Mutating a minibinder against a 3-hydroxyacyl-CoA dehydrogenase C-terminal domain

The target was a 3-hydroxyacyl-CoA dehydrogenase C-terminal domain-containing protein, possibly just one domain of it.

Target sequence: MKLGTNVPMGPLTLADFIGLDTCLFIMQVLHRDLGDSKYRPCPLLANYVNAGYLGVKTGKGFYDYKPKK

Starting minibinder: SLPIKRGPRVLLNLFKRLAPGMSEGFREAVAALEDYVERLEREEDEEKEERLAQDFFARIGEILEKYKGDEKKVREANIVNFAVQIVLLANQ

Computed backbone of the complex, before any changes:
């Protein structure tokens, strides 16, 4: 399968790039509309969004993107 | 199968409502998703369904390259990319 060949980053890095608030919204819609618990956002994701850790655009998401000094 | 077809349709419905407020990168990615969903819903062969998914991601790659250097357009096309990857992985 070539799904990973033209994907420059893994799913967690991709999530940080697009924004964790956007990812949370997508997961919530999928969970609501498909009724499948596989789409239920984990509490960590919601906690990150509530804390303002939204990914690359805020300098921190699942990973740290800017050294502060 | 029915589960593989519902995820992409749900995403298409959502993203079409968002598209007027989004960049060309998003709108082109949604157009690719629409083509994929329409073809997927007519297909019953698992090998052909996988080829349809491969074609979708190839089109996404073309869109990402087209807008390379435009951070907003690339990020917004990747929203569609991410969501489709999630629904396809969930059905594996």
């Amino acid at each position: 399968m070539k799904l990973g060949t033209n994907v420059p980053m893994g799913p967690l890095t991709l999530a940080d790039f697009i924004g964790l608030d956007t990812c949370l919204f997508i997961m919530q819609v999928l969970h609501r509309d498909l009724g499948d618990s596989k789409y239920r956002p984990c509490p960590l994701l919601a906690n990150y969004v509530n804390a303002g850790y939204l990914g690359v655009k805020t300098g921190k998401g699942f990973y740290d993107y800017k050294p502060k000094k | 199968s029915l589960p593989i077809k519902r995820g992409p349709r749900v995403l298409l419905n959502l993203f079409k409502r968002l598209a007027p407020g989004m960049s060309e990168g998003f709108r082109e990615a949604v157009a690719a998703l629409e083509d994929y969903v329409e073809r997927l819903e007519r297909e019953e062969d698992e090998e052909k369904e996988e080829r349809l998914a491969q074609d979708f991601f190839a089109r996404i790659g073309e869109i990402l390259e087209k807008y390379k250097g435009d951070e907003k357009k690339v990020r917004e096309a990747n929203i569609v990319n991410f969501a489709v990857q999630i629904v396809l992985l969930a059905n594996q």

All the structures and binding outcomes here were predicted by computer, and none was measured in an experiment.

In the first trial, the variant carrying V10T, N78D and A90K behaved as a poorer binder in the prediction than the starting design, which remained the baseline. The binder's Val10, on helix 1, had rested against target Asp33 and Leu34, and threonine kept only Asp33. On helix 4, Asp78 still met target Leu14, while Lys90 kept alanine's contacts with target Lys38 and Tyr39, including the backbone hydrogen bond to Lys38. Elsewhere, binder Ile86 picked up target Met27 and binder Val87 lost Tyr39. A hydroxyl or carboxylate beside a leucine could have been costly, as could one lysine beside another, but the three mutations were not separated.

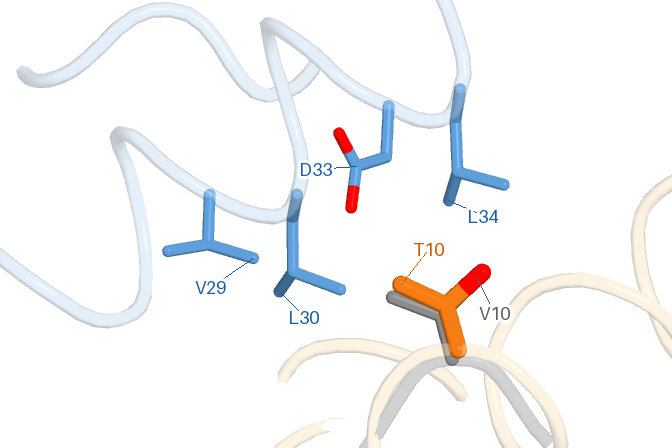
V10T near target Val29, Leu30, Asp33 and Leu34, with the old side chain in gray, the new one in orange and target residues in blue. The close-ups each come from a single predicted structure, whose polar contacts are dashed; only those that persist from model to model count as bonds in the text.

Trial 2 swapped in E65R, and the design ended up with about the same predicted binding as the baseline. Neither glutamate nor arginine at this helix 3 position made steady contact with the target, which probably explains why reversing the charge mattered so little. The mutation was not kept.

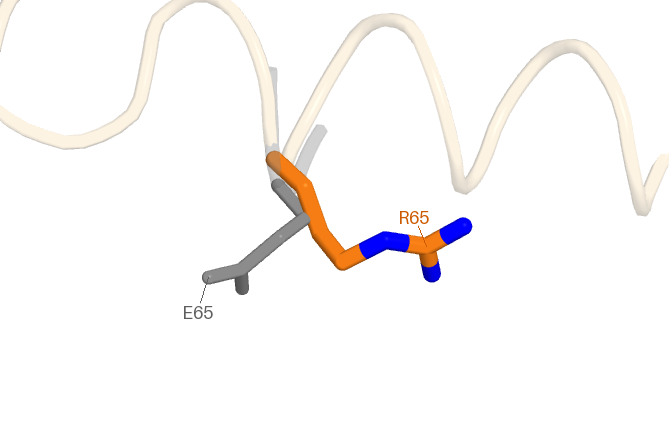
E65R, with no target residue close enough to draw.

With N78G in trial 3, affinity for the target was expected to stay put. The binder's Asn78 had leaned on target Leu14, whereas glycine only grazed target Ile18. Losing the whole side chain at no clear cost suggested that this asparagine contributed little. The baseline stayed as it was.

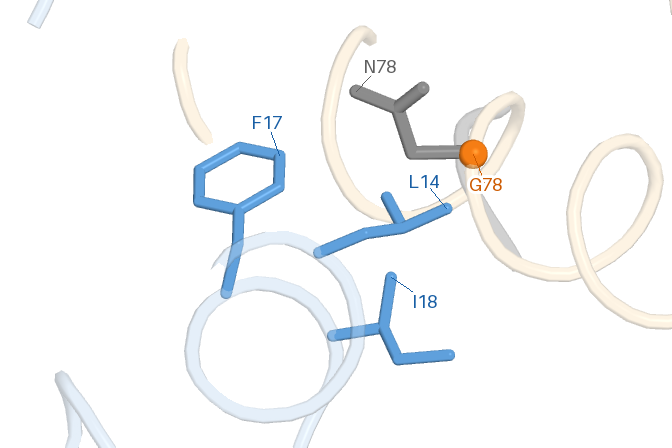
N78G beside target Leu14, Phe17 and Ile18.

Trial 4 combined I79V, F82N and Q85T, all on helix 4, and predicted binding went down sharply. In the baseline, binder Phe82 sat among target Leu14, Ala15, Ile18, Cys23 and Ile26. Binder Ile79 lay against target Ile18 and Thr22, and binder Gln85 just brushed target Leu14. The variant could not be placed on the target reliably, so there were no new contacts to read. A small polar amide in place of a ring in such greasy surroundings was the obvious suspect, though the other two mutations may have added to the damage.

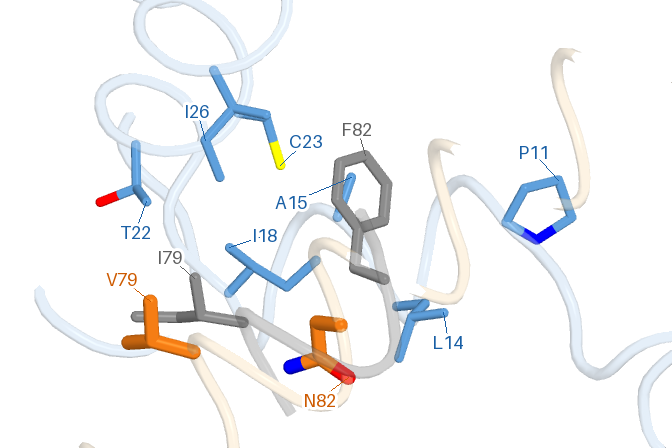
F82N and I79V with target Leu14, Ala15, Ile18, Thr22, Cys23 and Ile26.

The F82I substitution, alone in trial 5, reduced predicted affinity and left the binding mode uncertain. Isoleucine is strongly hydrophobic, so hydrophobicity alone was apparently not enough at this position. Its shorter, branched side chain probably could not fill the space between target Leu14, Ile18 and Ile26 as the flat phenyl ring had. Phe82 stayed in the baseline.

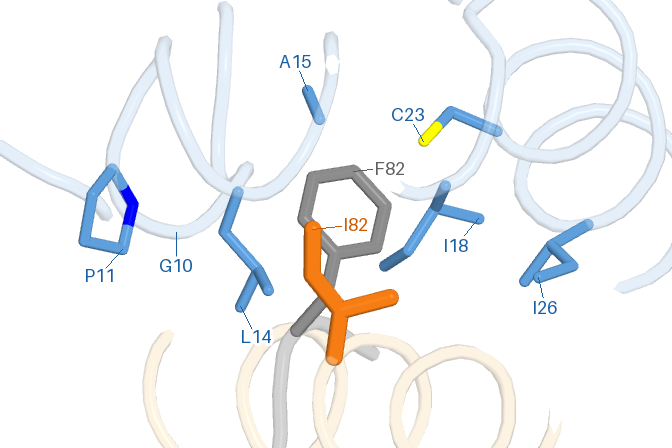
F82I among target Pro11, Leu14, Ala15, Ile18, Cys23 and Ile26.

The trial 6 variant, with L14V, F57Y and I79Q, behaved as a badly compromised binder in the model, and no trustworthy complex emerged. The binder's own Leu14, on helix 1, had covered target Phe25 and Val29, and valine offered less reach. Glutamine at 79 put a polar amide where isoleucine had met target Ile18 and Thr22. Binder Phe57, on helix 3, had no steady target contact, so any effect of the added hydroxyl would more likely have come through the fold. Any of these could have contributed, and all were dropped.

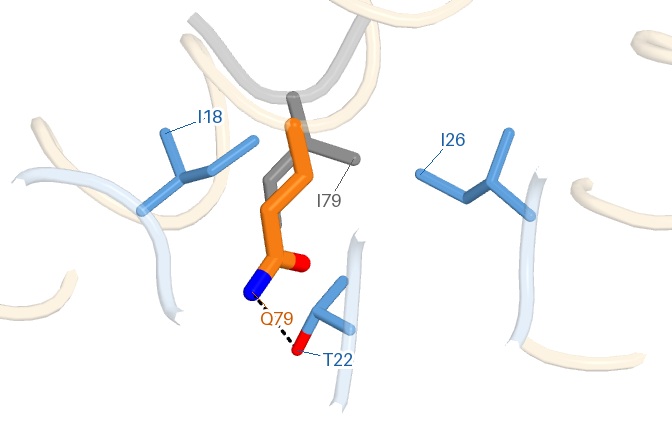
I79Q next to target Ile18, Thr22 and Ile26.

Trial 7 swapped in R6N, L18A and F82T, and the design ended up a weaker predicted binder, without a dependable placement on the target. On helix 1, binder Arg6 had lain against target Leu34, presumably through the aliphatic part of its long side chain, and binder Leu18 had only skimmed target Phe25. Both were shortened. Threonine at 82 was smaller and more polar than the isoleucine already tried, so the result fitted a need for the ring, although it did not isolate that mutation.

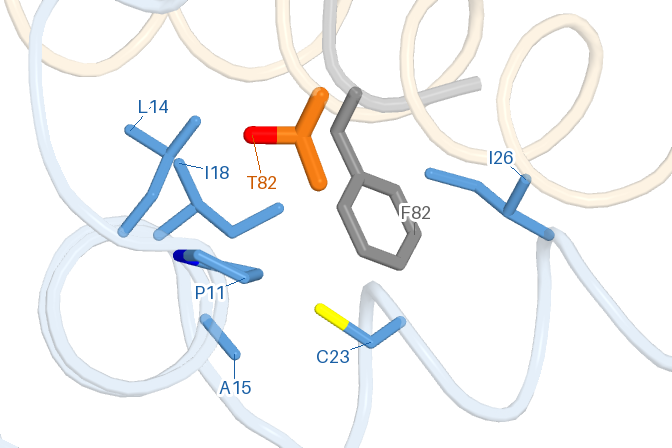
F82T among target Pro11, Leu14, Ala15, Ile18, Cys23 and Ile26.

With I79V, A83M and I86M in trial 8, affinity was expected to decrease steeply, and the model settled on no convincing arrangement. All three binder positions lay along the contact face of helix 4, with Ile79 on target Ile18 and Thr22, Ala83 on Ile26, and Ile86 on Tyr39. Every replacement was hydrophobic, which pointed to shape as the problem. Methionine may have been too large for the space alanine occupied, while trimming Ile79 and making position 86 more flexible could have loosened the fit on either side.

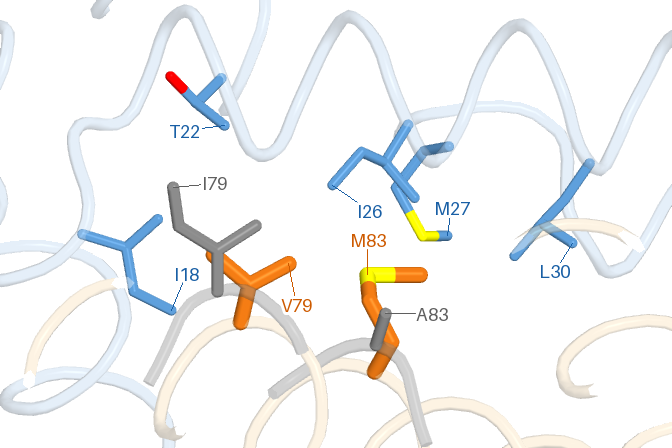
I79V and A83M facing target Ile18, Thr22, Ile26, Met27 and Leu30.

What happened to predicted binding with R6L, R75P and A90E in trial 9 was that it fell a long way. Binder Arg6 had touched target Leu34, Arg75 had lain across target Phe17 and Ile18, and Ala90 had met target Lys38 and Tyr39. The variant's contacts were too uncertain to interpret. Proline lacks the backbone NH that a helix uses for hydrogen bonding, so R75P may have distorted helix 4 as well as removing a contact. Glutamate near Lys38 might look attractive on paper, but its own effect could not be judged in this company.

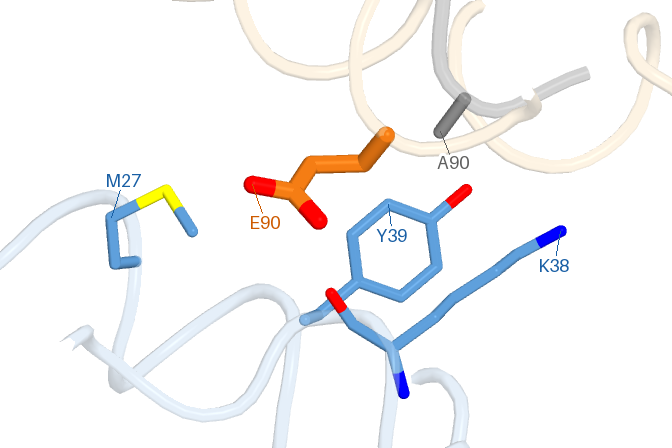
A90E near target Met27, Lys38 and Tyr39.

The I63L, N78G and N81S substitutions of trial 10 lowered predicted affinity. Binder position 63, on helix 3, made no steady target contact before or after. Gly78 only grazed target Leu14 and Ile18, Ser81 gave up asparagine's faint contact with that same leucine, and binder Glu71 gained one with target Phe17. Since N78G alone had been neutral, the cost probably came from the other mutations or from the combination, perhaps because glycine and serine close together made helix 4 less stable. The starting design was still the baseline.

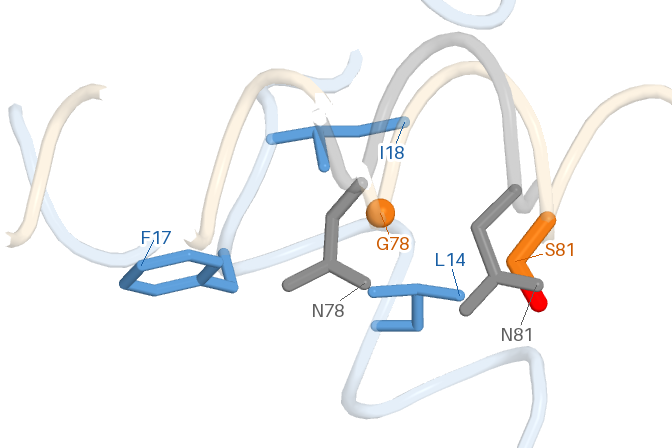
N78G and N81S beside target Leu14, Phe17 and Ile18.

In trial 11, the L64N variant behaved as an improved binder in the prediction and became the new baseline. Neither leucine nor asparagine at this helix 3 position held a steady contact with the target. The binder nevertheless shifted on the target, and its Ile86 gained a contact with target Met27. The effect was presumably indirect, perhaps through the way the binder's helices sat together. The Met27 contact was not a sufficient explanation, as it had also appeared in the weaker variant of trial 1.

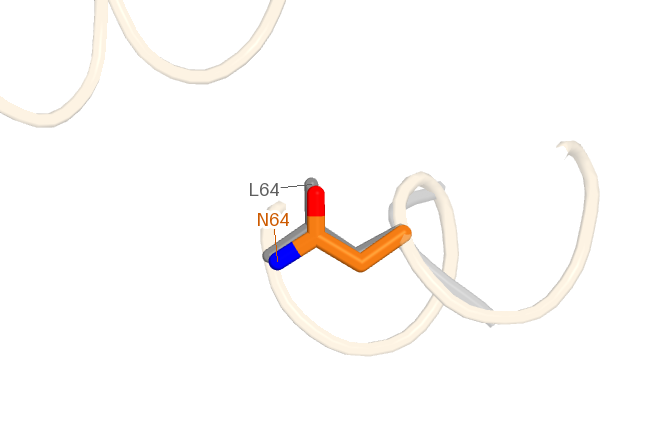
L64N, with no target residue close enough to draw.

Trial 12 swapped E65R into this new baseline, and predicted binding ended up essentially unchanged. Binder Glu65 now lay just within reach of target Asn6, and arginine made the same glancing contact. Such a marginal position seemed indifferent to the sign of its charge. The baseline kept L64N only.

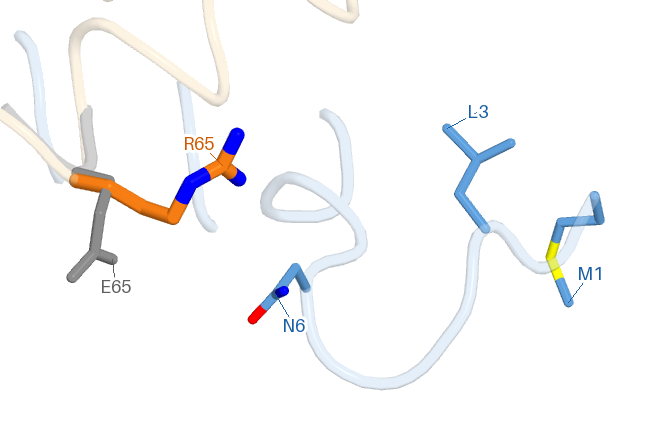
E65R near target Met1, Leu3 and Asn6.

With R6G, L11F and A90M in trial 13, affinity was expected to decrease. Glycine lost the contact between binder Arg6 and target Leu34. Binder Phe11 reached target Ile26 and Val29 in addition to Leu30, which the leucine had already touched. Binder Met90 kept the backbone hydrogen bond to target Lys38 and the packing on Tyr39, but no longer packed against Lys38. The binder also moved, with Ala83 coming off target Ile26 and Ile86 off Tyr39. The larger ring may have gained its contacts by displacing helix 4, although it was never tested alone. None of the three was kept.

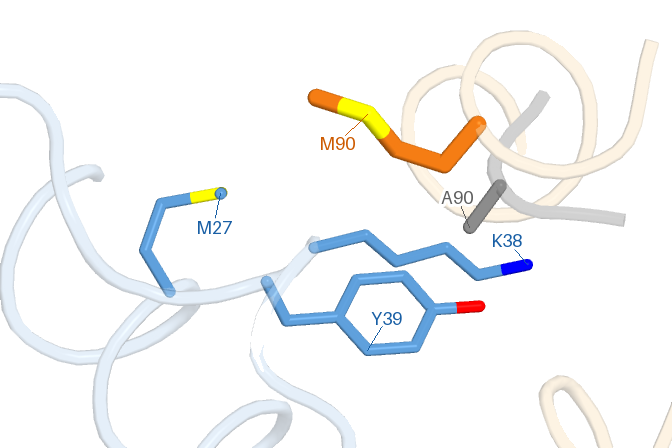
A90M near target Met27, Lys38 and Tyr39.

Trial 14 brought together P8A, E65R and K68R, and predicted binding went up by a large margin. All three joined L64N in the baseline. None of the new side chains, on helix 1, helix 3 and a loop respectively, contacted the target steadily, and position 65 lost its slight touch on target Asn6. Instead the binder settled differently. Its Phe15 came onto target Ile26, Gln85 onto target Val7, and Asn91 formed a hydrogen bond to target Tyr39. The contact of binder Ile86 with Met27 and the backbone hydrogen bond from binder Ala90 to Lys38 both disappeared.

E65R alone had twice been neutral, which pointed to P8A, K68R or the combination. Alanine in place of proline could have made helix 1 more regular and helped seat Phe15, but no trial isolated that idea.

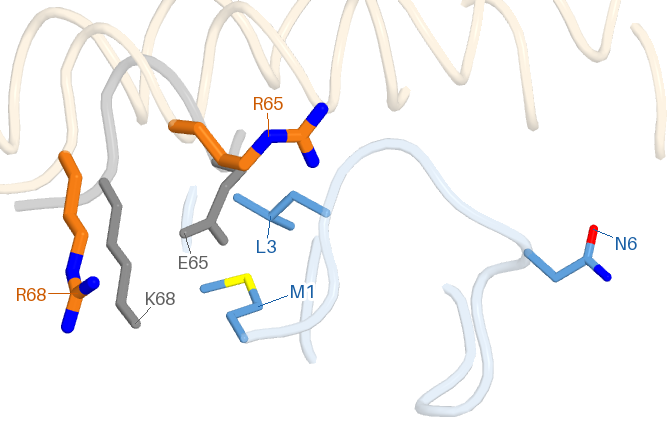
E65R and K68R, with target Met1, Leu3 and Asn6.

The F15L substitution in trial 15 reduced predicted affinity relative to that baseline. Leucine did not maintain the contact that binder Phe15 had made with target Ile26. Other helix 1 contacts went too, as binder Arg6 lost target Leu34, Val10 lost Asp33, and binder Leu14 lost Phe25. The ring therefore seemed to help hold the whole helix in place, and Phe15 was retained.

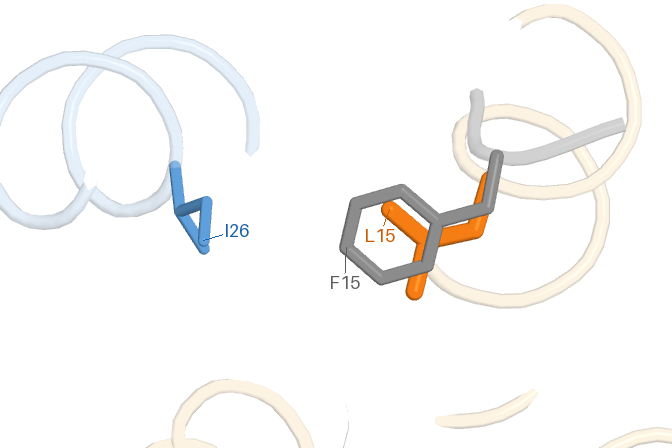
F15L next to target Ile26.

In trial 16, the A83I variant behaved as a far weaker binder in the model, with no credible bound position. Binder Ala83 had sat directly against target Ile26, and a bulky branched side chain probably held helix 4 away from the surface. This agreed with the outcome for the methionine-containing variant in trial 8, and here the mutation stood alone. It was discarded.

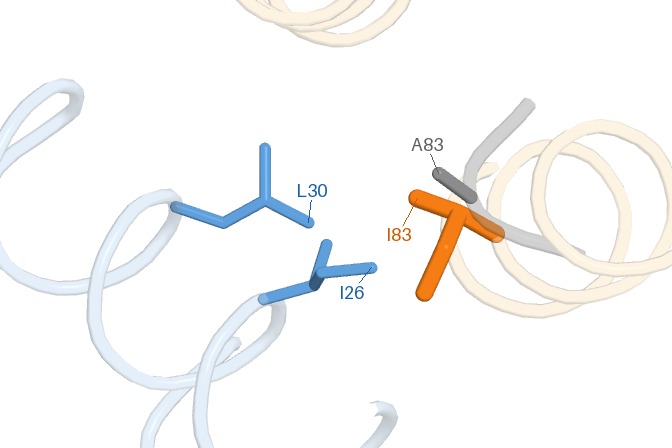
A83I facing target Ile26 and Leu30.

The best design overall was the one from trial 14, carrying P8A, L64N, E65R and K68R. It had a confidently modelled interface and was predicted to bind far better than the start.

Final sequence: SLPIKRGARVLLNLFKRLAPGMSEGFREAVAALEDYVERLEREEDEEKEERLAQDFFARIGEINRKYRGDEKKVREANIVNFAVQIVLLANQ

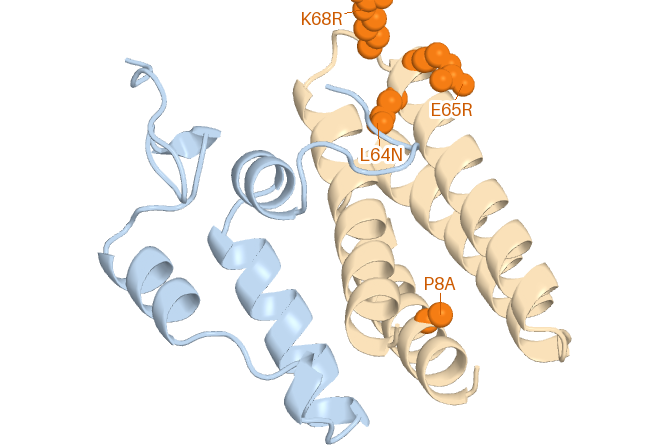
The final complex, with the target in pale blue, the binder in pale orange and the side chains that differ from the start as orange spheres.

For this target, the predictions favored a mostly hydrophobic face built from binder helices 1 and 4. The clearest preferences were a phenyl ring at binder position 82, among target Leu14, Ala15, Ile18, Cys23 and Ile26, another at 15 against Ile26, and a small alanine at 83 against that same residue. Around these, binder Val10, Leu11 and Leu14 covered the target from Phe25 to Leu34, with Arg6 also on Leu34. Binder Val74, Arg75 and Ile79 covered target Phe17, Ile18 and Thr22, Val87 met Leu30, and Ile86, Ala90 and Asn91 gathered around target Tyr39, the last through a hydrogen bond. Evidence for these surrounding side chains came only from modelled contacts and combined mutations, so it was less firm.

The predictions argued against smaller side chains at 15 or 82 and extra bulk at 83 and, more tentatively, against polar replacements on the hydrophobic face or proline within helix 4. Positions 65 and 78 tolerated the single mutations tried. The predicted gains came from mutations with no steady target contact, which favored keeping the central side chains and exploring the positions that may govern how the helices present them.